A binder to this site on a DUF3253 domain-containing protein from Botryosphaeriales faces a mixed chemical problem. It must accommodate an N-terminal loop of mostly small residues, an aromatic patch on a helix, and a polar surface where acidic and basic side chains lie close together.

Target sequence: MASVDPLRRRLDALLSARTYPKSICPSEVARALTAQDLAFHGAAHWRDLMPDIRARLWQMRVRGEVDILQRGEPIARHVALEDIKGPIRARRVKVAEGS

Starting design, a 123-residue nanobody: QVQLVESGGGLVQAGGSLRLSCAASGSIFNIYRMGWYRQAPGKERELVAAISSRGTTNYADSVKGRFTISRDNAKNTVYLQMNSLKPEDTAVYYCNFVTRKSPDDPDTYDQYWGKGTPVTVSS

Backbone model:
Amino acid sequence: MASVDPLRRRLDALLSARTYPKSICPSEVARALTAQDLAFHGAAHWRDLMPDIRARLWQMRVRGEVDILQRGEPIARHVALEDIKGPIRARRVKVAEGS
Amino acid sequence: QVQLVESGGGLVQAGGSLRLSCAASGSIFNIYRMGWYRQAPGKERELVAAISSRGTTNYADSVKGRFTISRDNAKNTVYLQMNSLKPEDTAVYYCNFVTRKSPDDPDTYDQYWGKGTPVTVSS
Repeated sequence: MASVDPLRRRLDALLSARTYPKSICPSEVARALTAQDLAFHGAAHWRDLMPDIRARLWQMRVRGEVDILQRGEPIARHVALEDIKGPIRARRVKVAEGS
Repeated sequence: QVQLVESGGGLVQAGGSLRLSCAASGSIFNIYRMGWYRQAPGKERELVAAISSRGTTNYADSVKGRFTISRDNAKNTVYLQMNSLKPEDTAVYYCNFVTRKSPDDPDTYDQYWGKGTPVTVSS
């Protein structure tokens, strides 16, 4: 039975705790990891996991789970991760409440 | 179906060395991390050393400079070289493998644990 790893658990927790339309930055996730979490991921320092966090946010965006933002605006959907320059933020995609 | 088999434990005098080995018996795929934990009687299990699939290592402070983790990916085997052993290293040592469900799934994992190999360090 597969379990969600510590990095994704922390990422989900922070995204869920941040009330829409507020966002998080990737470093908030990394700095929130415990020593046990870092050991699980084979990291010596929280900075070592910054590329992993960015990659996971990218995959979540591709799946429609989060928006990635720069300067308060969602990036265009066709923009590739390697083409993004400067700081990013992320937030859960707003859930439509139909009735 | 997958079992991890540890070997190399035993009784040793303080200052001595032991080399632990752990191999998977069965098919195991997508190994993300391998590691060693230990548990002394009445204590909680604690991380000793871990090595990622890319070779990044992490050690508990109590063993840095004395223990070395290494791996042989072709054999799905992890090793722990334990030098300058102290009585406080006495514990049952457990091997742990962490795997991904697929190469493309960075978020979920499975764990496998060995049965443990006792290490006793006498003064």

Residues are numbered sequentially along each chain, not by an antibody convention. In the starting model, the binder's CDR3 ran along target residues Ala2 to Asp5 and reached Arg8, Arg56 and Arg63, while CDR1 met the target's Phe40 and His41. All structures were computed, and each effect on binding reflects a calculated interface score rather than a measurement. Every round was compared with the working design, the best so far, and its mutations were kept only if it scored higher.

## Round 1: D107Y

D107Y was predicted to diminish binding. The binder's Asp107, in CDR3, had formed salt bridges with target Arg8, Arg56 and Arg63, and a backbone hydrogen bond with Asp5. The variant had no reliable pose, plausibly because neutral tyrosine cannot balance clustered positive charges.

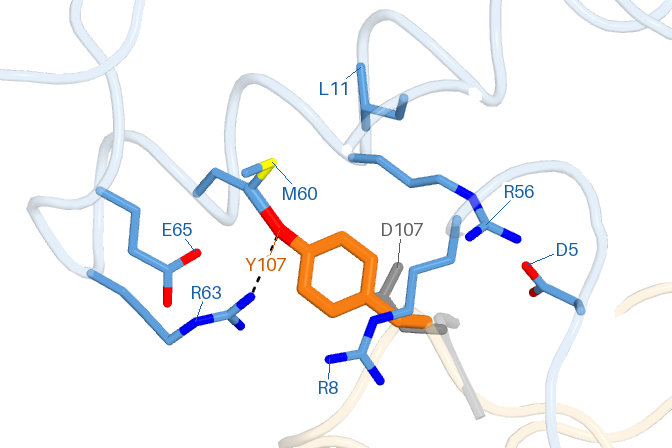
D107Y near target Asp5, Arg8, Arg56 and Arg63, with the old side chain gray, the new one orange and target residues blue. Only one of the repeated predictions is pictured each time, with dashes for its possible hydrogen bonds; the discussion ignores those that don't recur across predictions.

## Round 2: Y32N

The CDR1 mutation Y32N scored below the working design. Tyr32 had rested against the target's Phe40 and His41 and hydrogen-bonded to the latter. Asparagine can still form hydrogen bonds, so the failure to model a convincing complex suggested that the ring mattered.

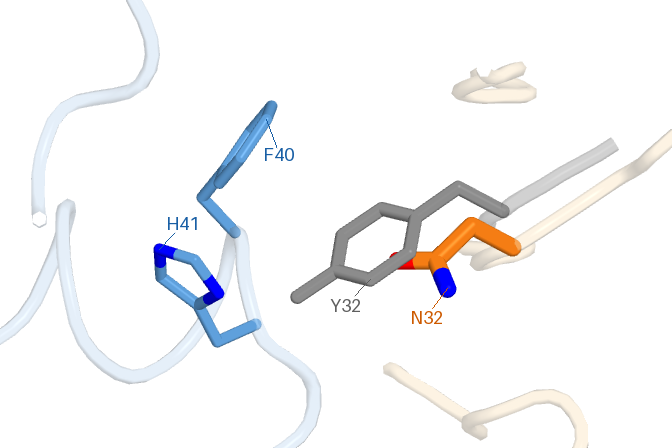
Y32N beside target Phe40 and His41.

## Round 3: P106Y

P106Y, in CDR3, was predicted to boost binding and was adopted. Proline had contacted target Arg56 through packing and a backbone hydrogen bond. Tyrosine gave up that bond but spread across Ala55, Arg56 and Gln59, and this wider coverage of the helix may have helped.

Elsewhere, the binder's Tyr32 and Arg54 gained polar contacts with target Asp52, and its Arg33 bonded to the Ala39 backbone. The binder's Asp107 lost its Arg56 salt bridge and some packing, while Thr108 left target Val4.

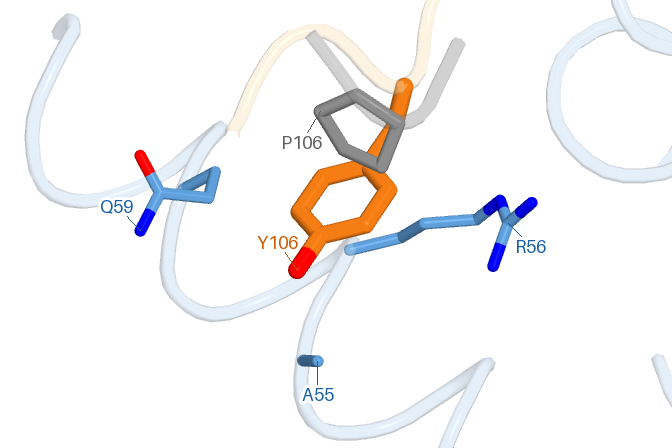
P106Y with target Ala55, Arg56 and Gln59.

## Round 4: S52Y, D107L and Y109R

Together, S52Y, D107L and Y109R scored far below the working design. Ser52, in CDR2, had only grazed target His41 and Gly42, but Asp107 had paired with Arg8 and Arg63, and Tyr109 had covered Ser3 through Pro6 as well as Phe40. Removing both a charge and a broadly packed ring was probably costly, although no single mutation could be blamed and the new pose was uncertain.

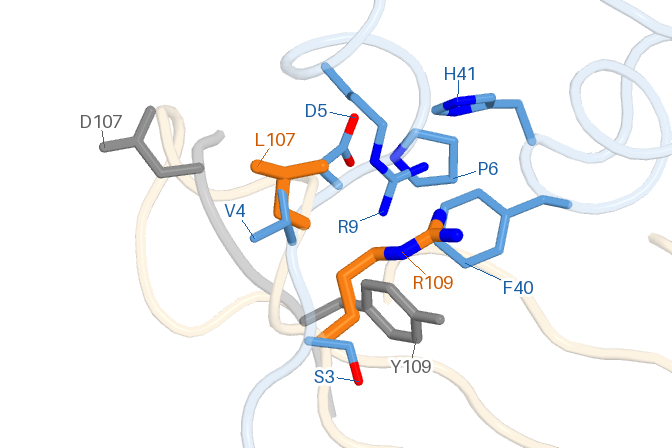
Y109R and D107L, with the variant laid onto the earlier design's pose, near target Ser3 to Pro6, Arg9, Phe40 and His41.

## Round 5: D107Y

In the Tyr106 background, D107Y was predicted to diminish binding sharply, and no dependable pose emerged. Aspartate here bridged only the target's Arg8 and Arg63, yet those pairings still appeared important.

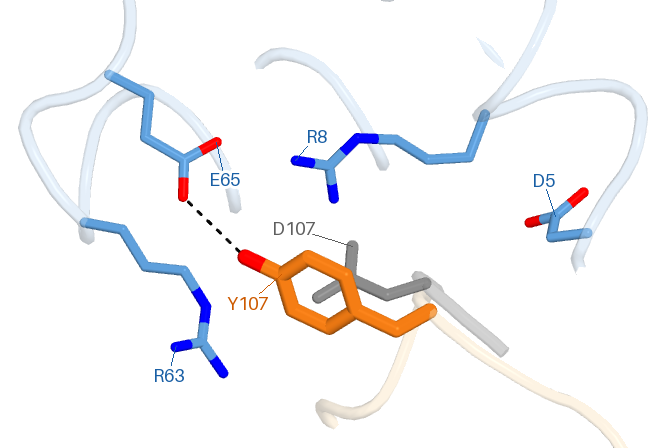
D107Y among target Asp5, Arg8, Arg63 and Glu65.

## Round 6: V98P

With V98P, the design scored far lower. Val98, at the base of CDR3, had packed against target Phe40. Proline is also nonpolar, but it restricts the backbone and lacks an amide hydrogen, so it may have distorted the loop. The variant's placement was too uncertain to confirm this.

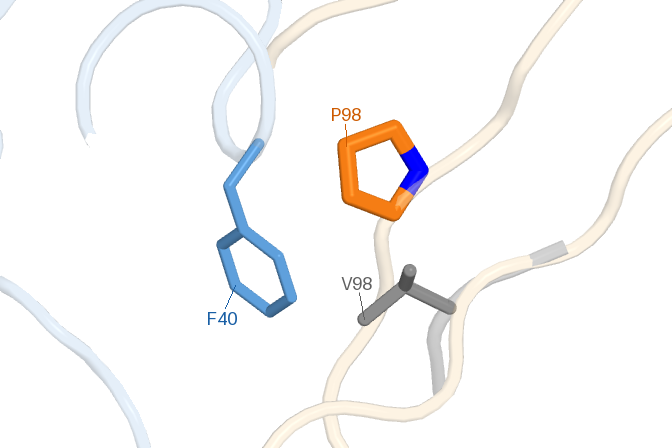
V98P next to target Phe40.

## Round 7: N58L

A drop in binding was predicted for N58L, in CDR2. Asn58 had touched target Ala39, Gly42 and Ala43 and hydrogen-bonded to the Ala43 backbone. Leucine is similar in size but cannot make that bond, which may explain why the complex was not modelled with confidence.

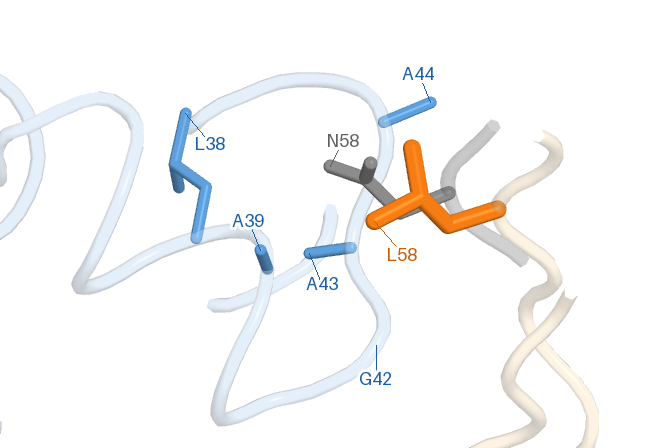
N58L near target Ala39, Gly42 and Ala43.

## Round 8: T108Q

T108Q scored well below the working design, by a large margin. The binder's Thr108 had lain against target Ala2 and Ser3. A longer, polar amide may have been a poor partner for these small residues, although there was no trustworthy pose to inspect.

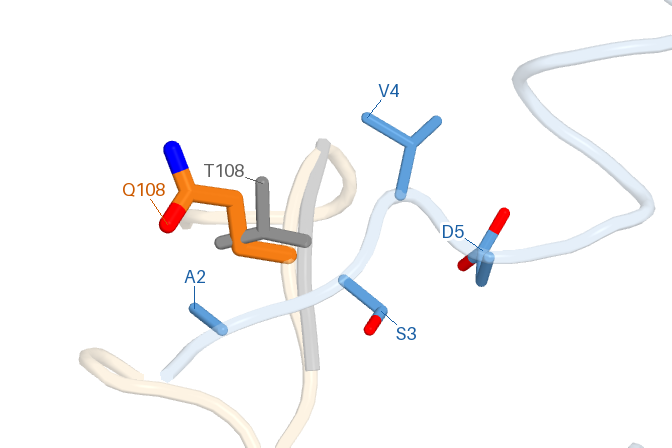
T108Q alongside target Ala2 to Asp5.

## Round 9: R54Y

R54Y, in CDR2, was predicted to diminish binding greatly. Arg54 had formed a salt bridge with target Asp52 and a hydrogen bond to the Asp48 backbone. The variant could not be placed reliably, consistent with this acidic patch favoring a cationic donor over a neutral ring.

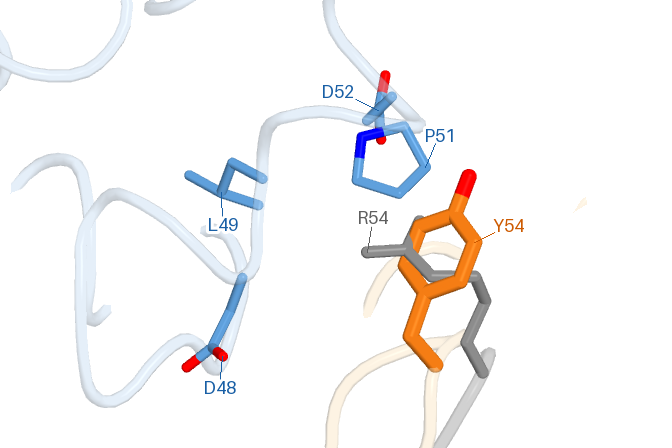
R54Y facing target Asp48, Leu49, Pro51 and Asp52.

## Round 10: R100H

The CDR3 mutation R100H scored above the working design and was carried forward. Arg100 had paired with target Asp5, but at the price of lying near the like-charged Arg56. The shorter, largely neutral histidine made only marginal contact with either. Relief of repulsion apparently outweighed the loss of the salt bridge and of the bond from binder Arg33 to target Ala39.

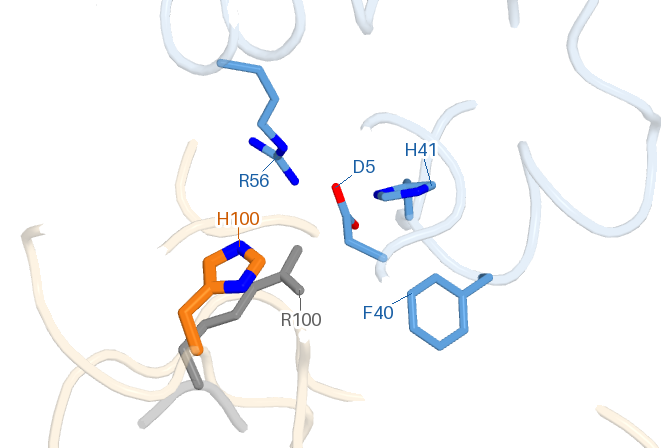
R100H with target Asp5, Phe40, His41 and Arg56.

## Round 11: D107Y

Applied to the His100 design, D107Y scored lower. This model was interpretable: tyrosine kept the backbone hydrogen bond with target Asp5 and packed against Arg8, but the salt bridges to Arg8 and Arg63 were gone. The comparison pointed to charge as the aspartate's distinctive contribution.

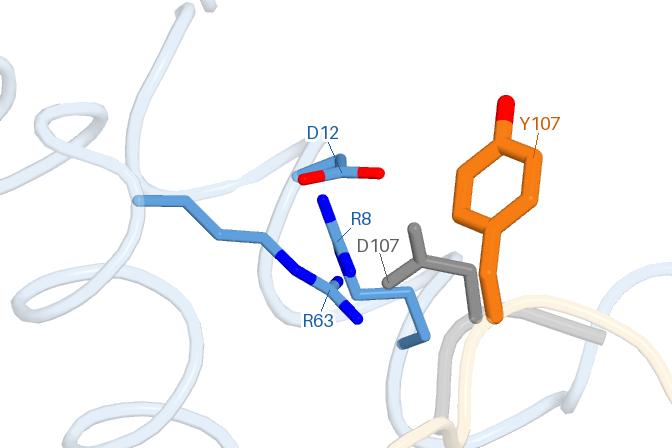
D107Y near target Arg8, Asp12 and Arg63.

## Round 12: Y32F, S52T and Y106K

The combination of Y32F, S52T and Y106K was predicted to boost binding and became the working design. Phe32 exchanged tyrosine's contacts with target His41 and Asp52 for packing on Phe40. Thr52 settled against Gly42, which serine had scarcely reached. Lys106 covered less of the target helix than tyrosine but restored the backbone hydrogen bond to Arg56.

Other contacts shifted too: the binder's Arg33 and Thr57 lost hydrogen bonds to the target backbone, and its Asp107 came near the like-charged Glu65. The gain could not be assigned to any one mutation, but position 32 evidently could do without its hydroxyl in this setting.

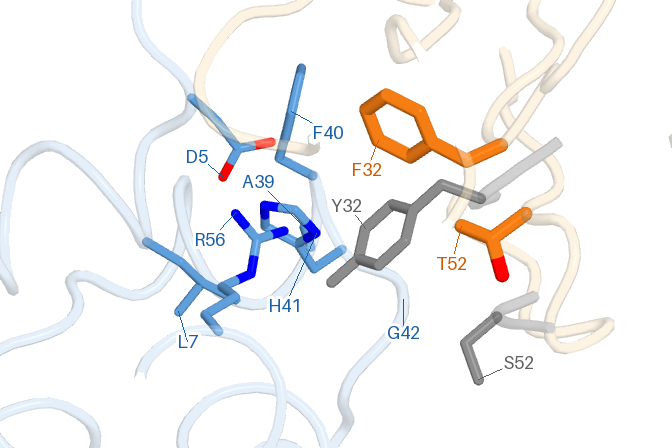
Y32F and S52T around target Ala39, Phe40, His41 and Gly42.

## Round 13: R33N

Predicted binding fell steeply with R33N, in CDR1. Arg33 had packed against target Phe40, and the variant lacked a credible pose. Arginine's long chain and flat guanidinium group suit an aromatic ring, and asparagine may have been too short to substitute.

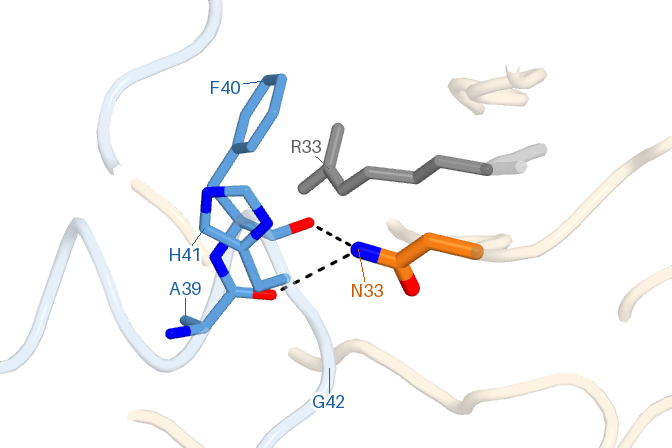
R33N beside target Ala39 to Gly42.

## Round 14: D110Y

D110Y, in CDR3, scored above the working design and was retained. Both aspartate and tyrosine packed against target Ala2, so the local contacts did little to explain the gain. New packing elsewhere may have contributed, with binder Phe32 reaching target His41 and binder Arg54 reaching Gly42.

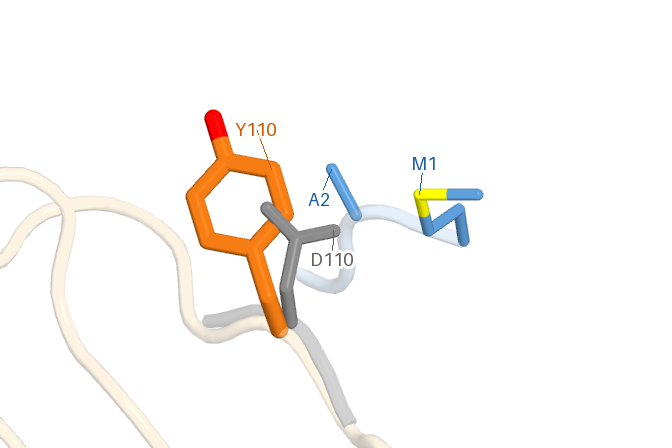
D110Y by target Met1 and Ala2.

## Round 15: D107Y

In the Tyr110 background, D107Y scored far lower and gave no well-defined complex. The mutation removed a negative charge near target Glu65, but any such relief seemed small beside the cost of abandoning the Arg8 and Arg63 salt bridges.

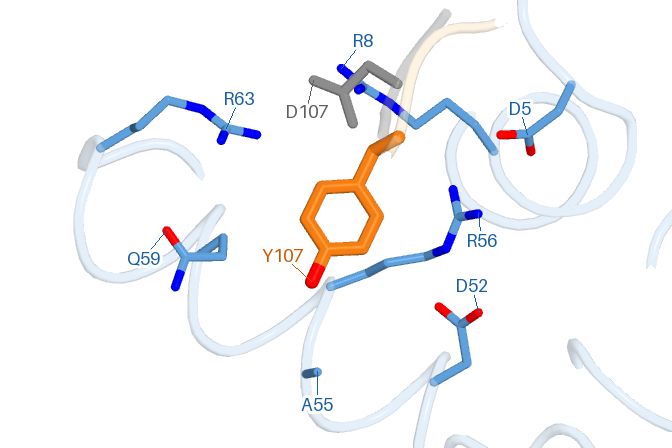
D107Y with target Asp5, Arg8, Arg56 and Arg63.

## Round 16: R54Y, N58G and D107G

A large loss of binding was predicted when R54Y, N58G and D107G were combined. Asn58 by now only brushed target Ala39, whereas Arg54 paired with Asp52, and Asp107 with Arg8 and Arg63. The pose was unreliable and the effects inseparable, but removing both charges was a likely cause, since R54Y alone had already fared badly.

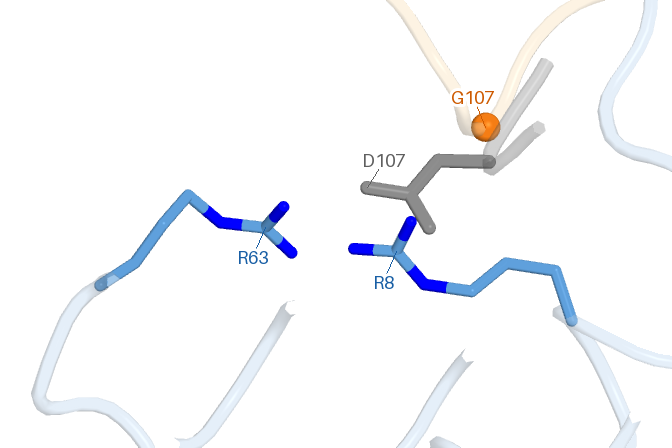
D107G near target Arg8 and Arg63.

## Round 17: T108L

T108L was predicted to boost binding and was kept. Threonine had by now packed only against target Ser3, whereas leucine spanned Ala2, Ser3 and Val4. Given the poor result with glutamine, the benefit probably came from added nonpolar surface rather than length alone.

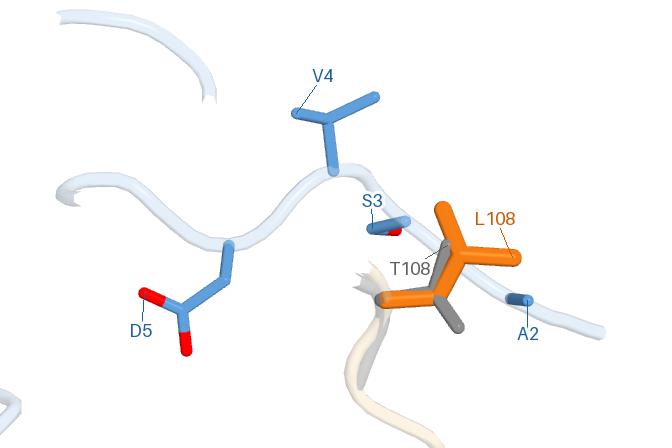
T108L along target Ala2 to Asp5.

## What the target favors

The round 17 design was the best overall. It carried Y32F, S52T, R100H, P106K, T108L and D110Y, scored far above the start, and had a confidently predicted interface.

Final design: QVQLVESGGGLVQAGGSLRLSCAASGSIFNIFRMGWYRQAPGKERELVAAITSRGTTNYADSVKGRFTISRDNAKNTVYLQMNSLKPEDTAVYYCNFVTHKSPDDKDLYYQYWGKGTPVTVSS

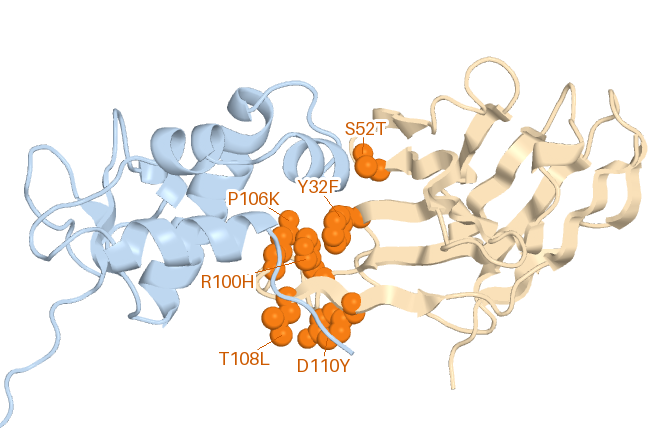
The whole final complex, with the target pale blue, the binder pale orange and side chains that differ from the start as orange spheres.

The predictions favored matched charges at two binder positions: Asp107 against target Arg8 and Arg63, and Arg54 against target Asp52. At position 100, between the target's opposing Asp5 and Arg56, they preferred histidine, which hydrogen-bonded to Asp5 in the final model. Position 106 accommodated tyrosine or lysine against target Arg56.

Around target Phe40, the models favored an aromatic ring at binder position 32, the long Arg33 and the nonpolar Val98, with Thr52 beside target Gly42. Along the target's N-terminal loop, they favored the hydrophobic and aromatic run of Leu108, Tyr109 and Tyr110, with backbone hydrogen bonds from binder positions 107 and 109 to target Asp5 and Ser3.

The predictions argued against neutralizing binder position 54 or 107, and against asparagine at 32 or 33, leucine at 58, proline at 98 and glutamine at 108.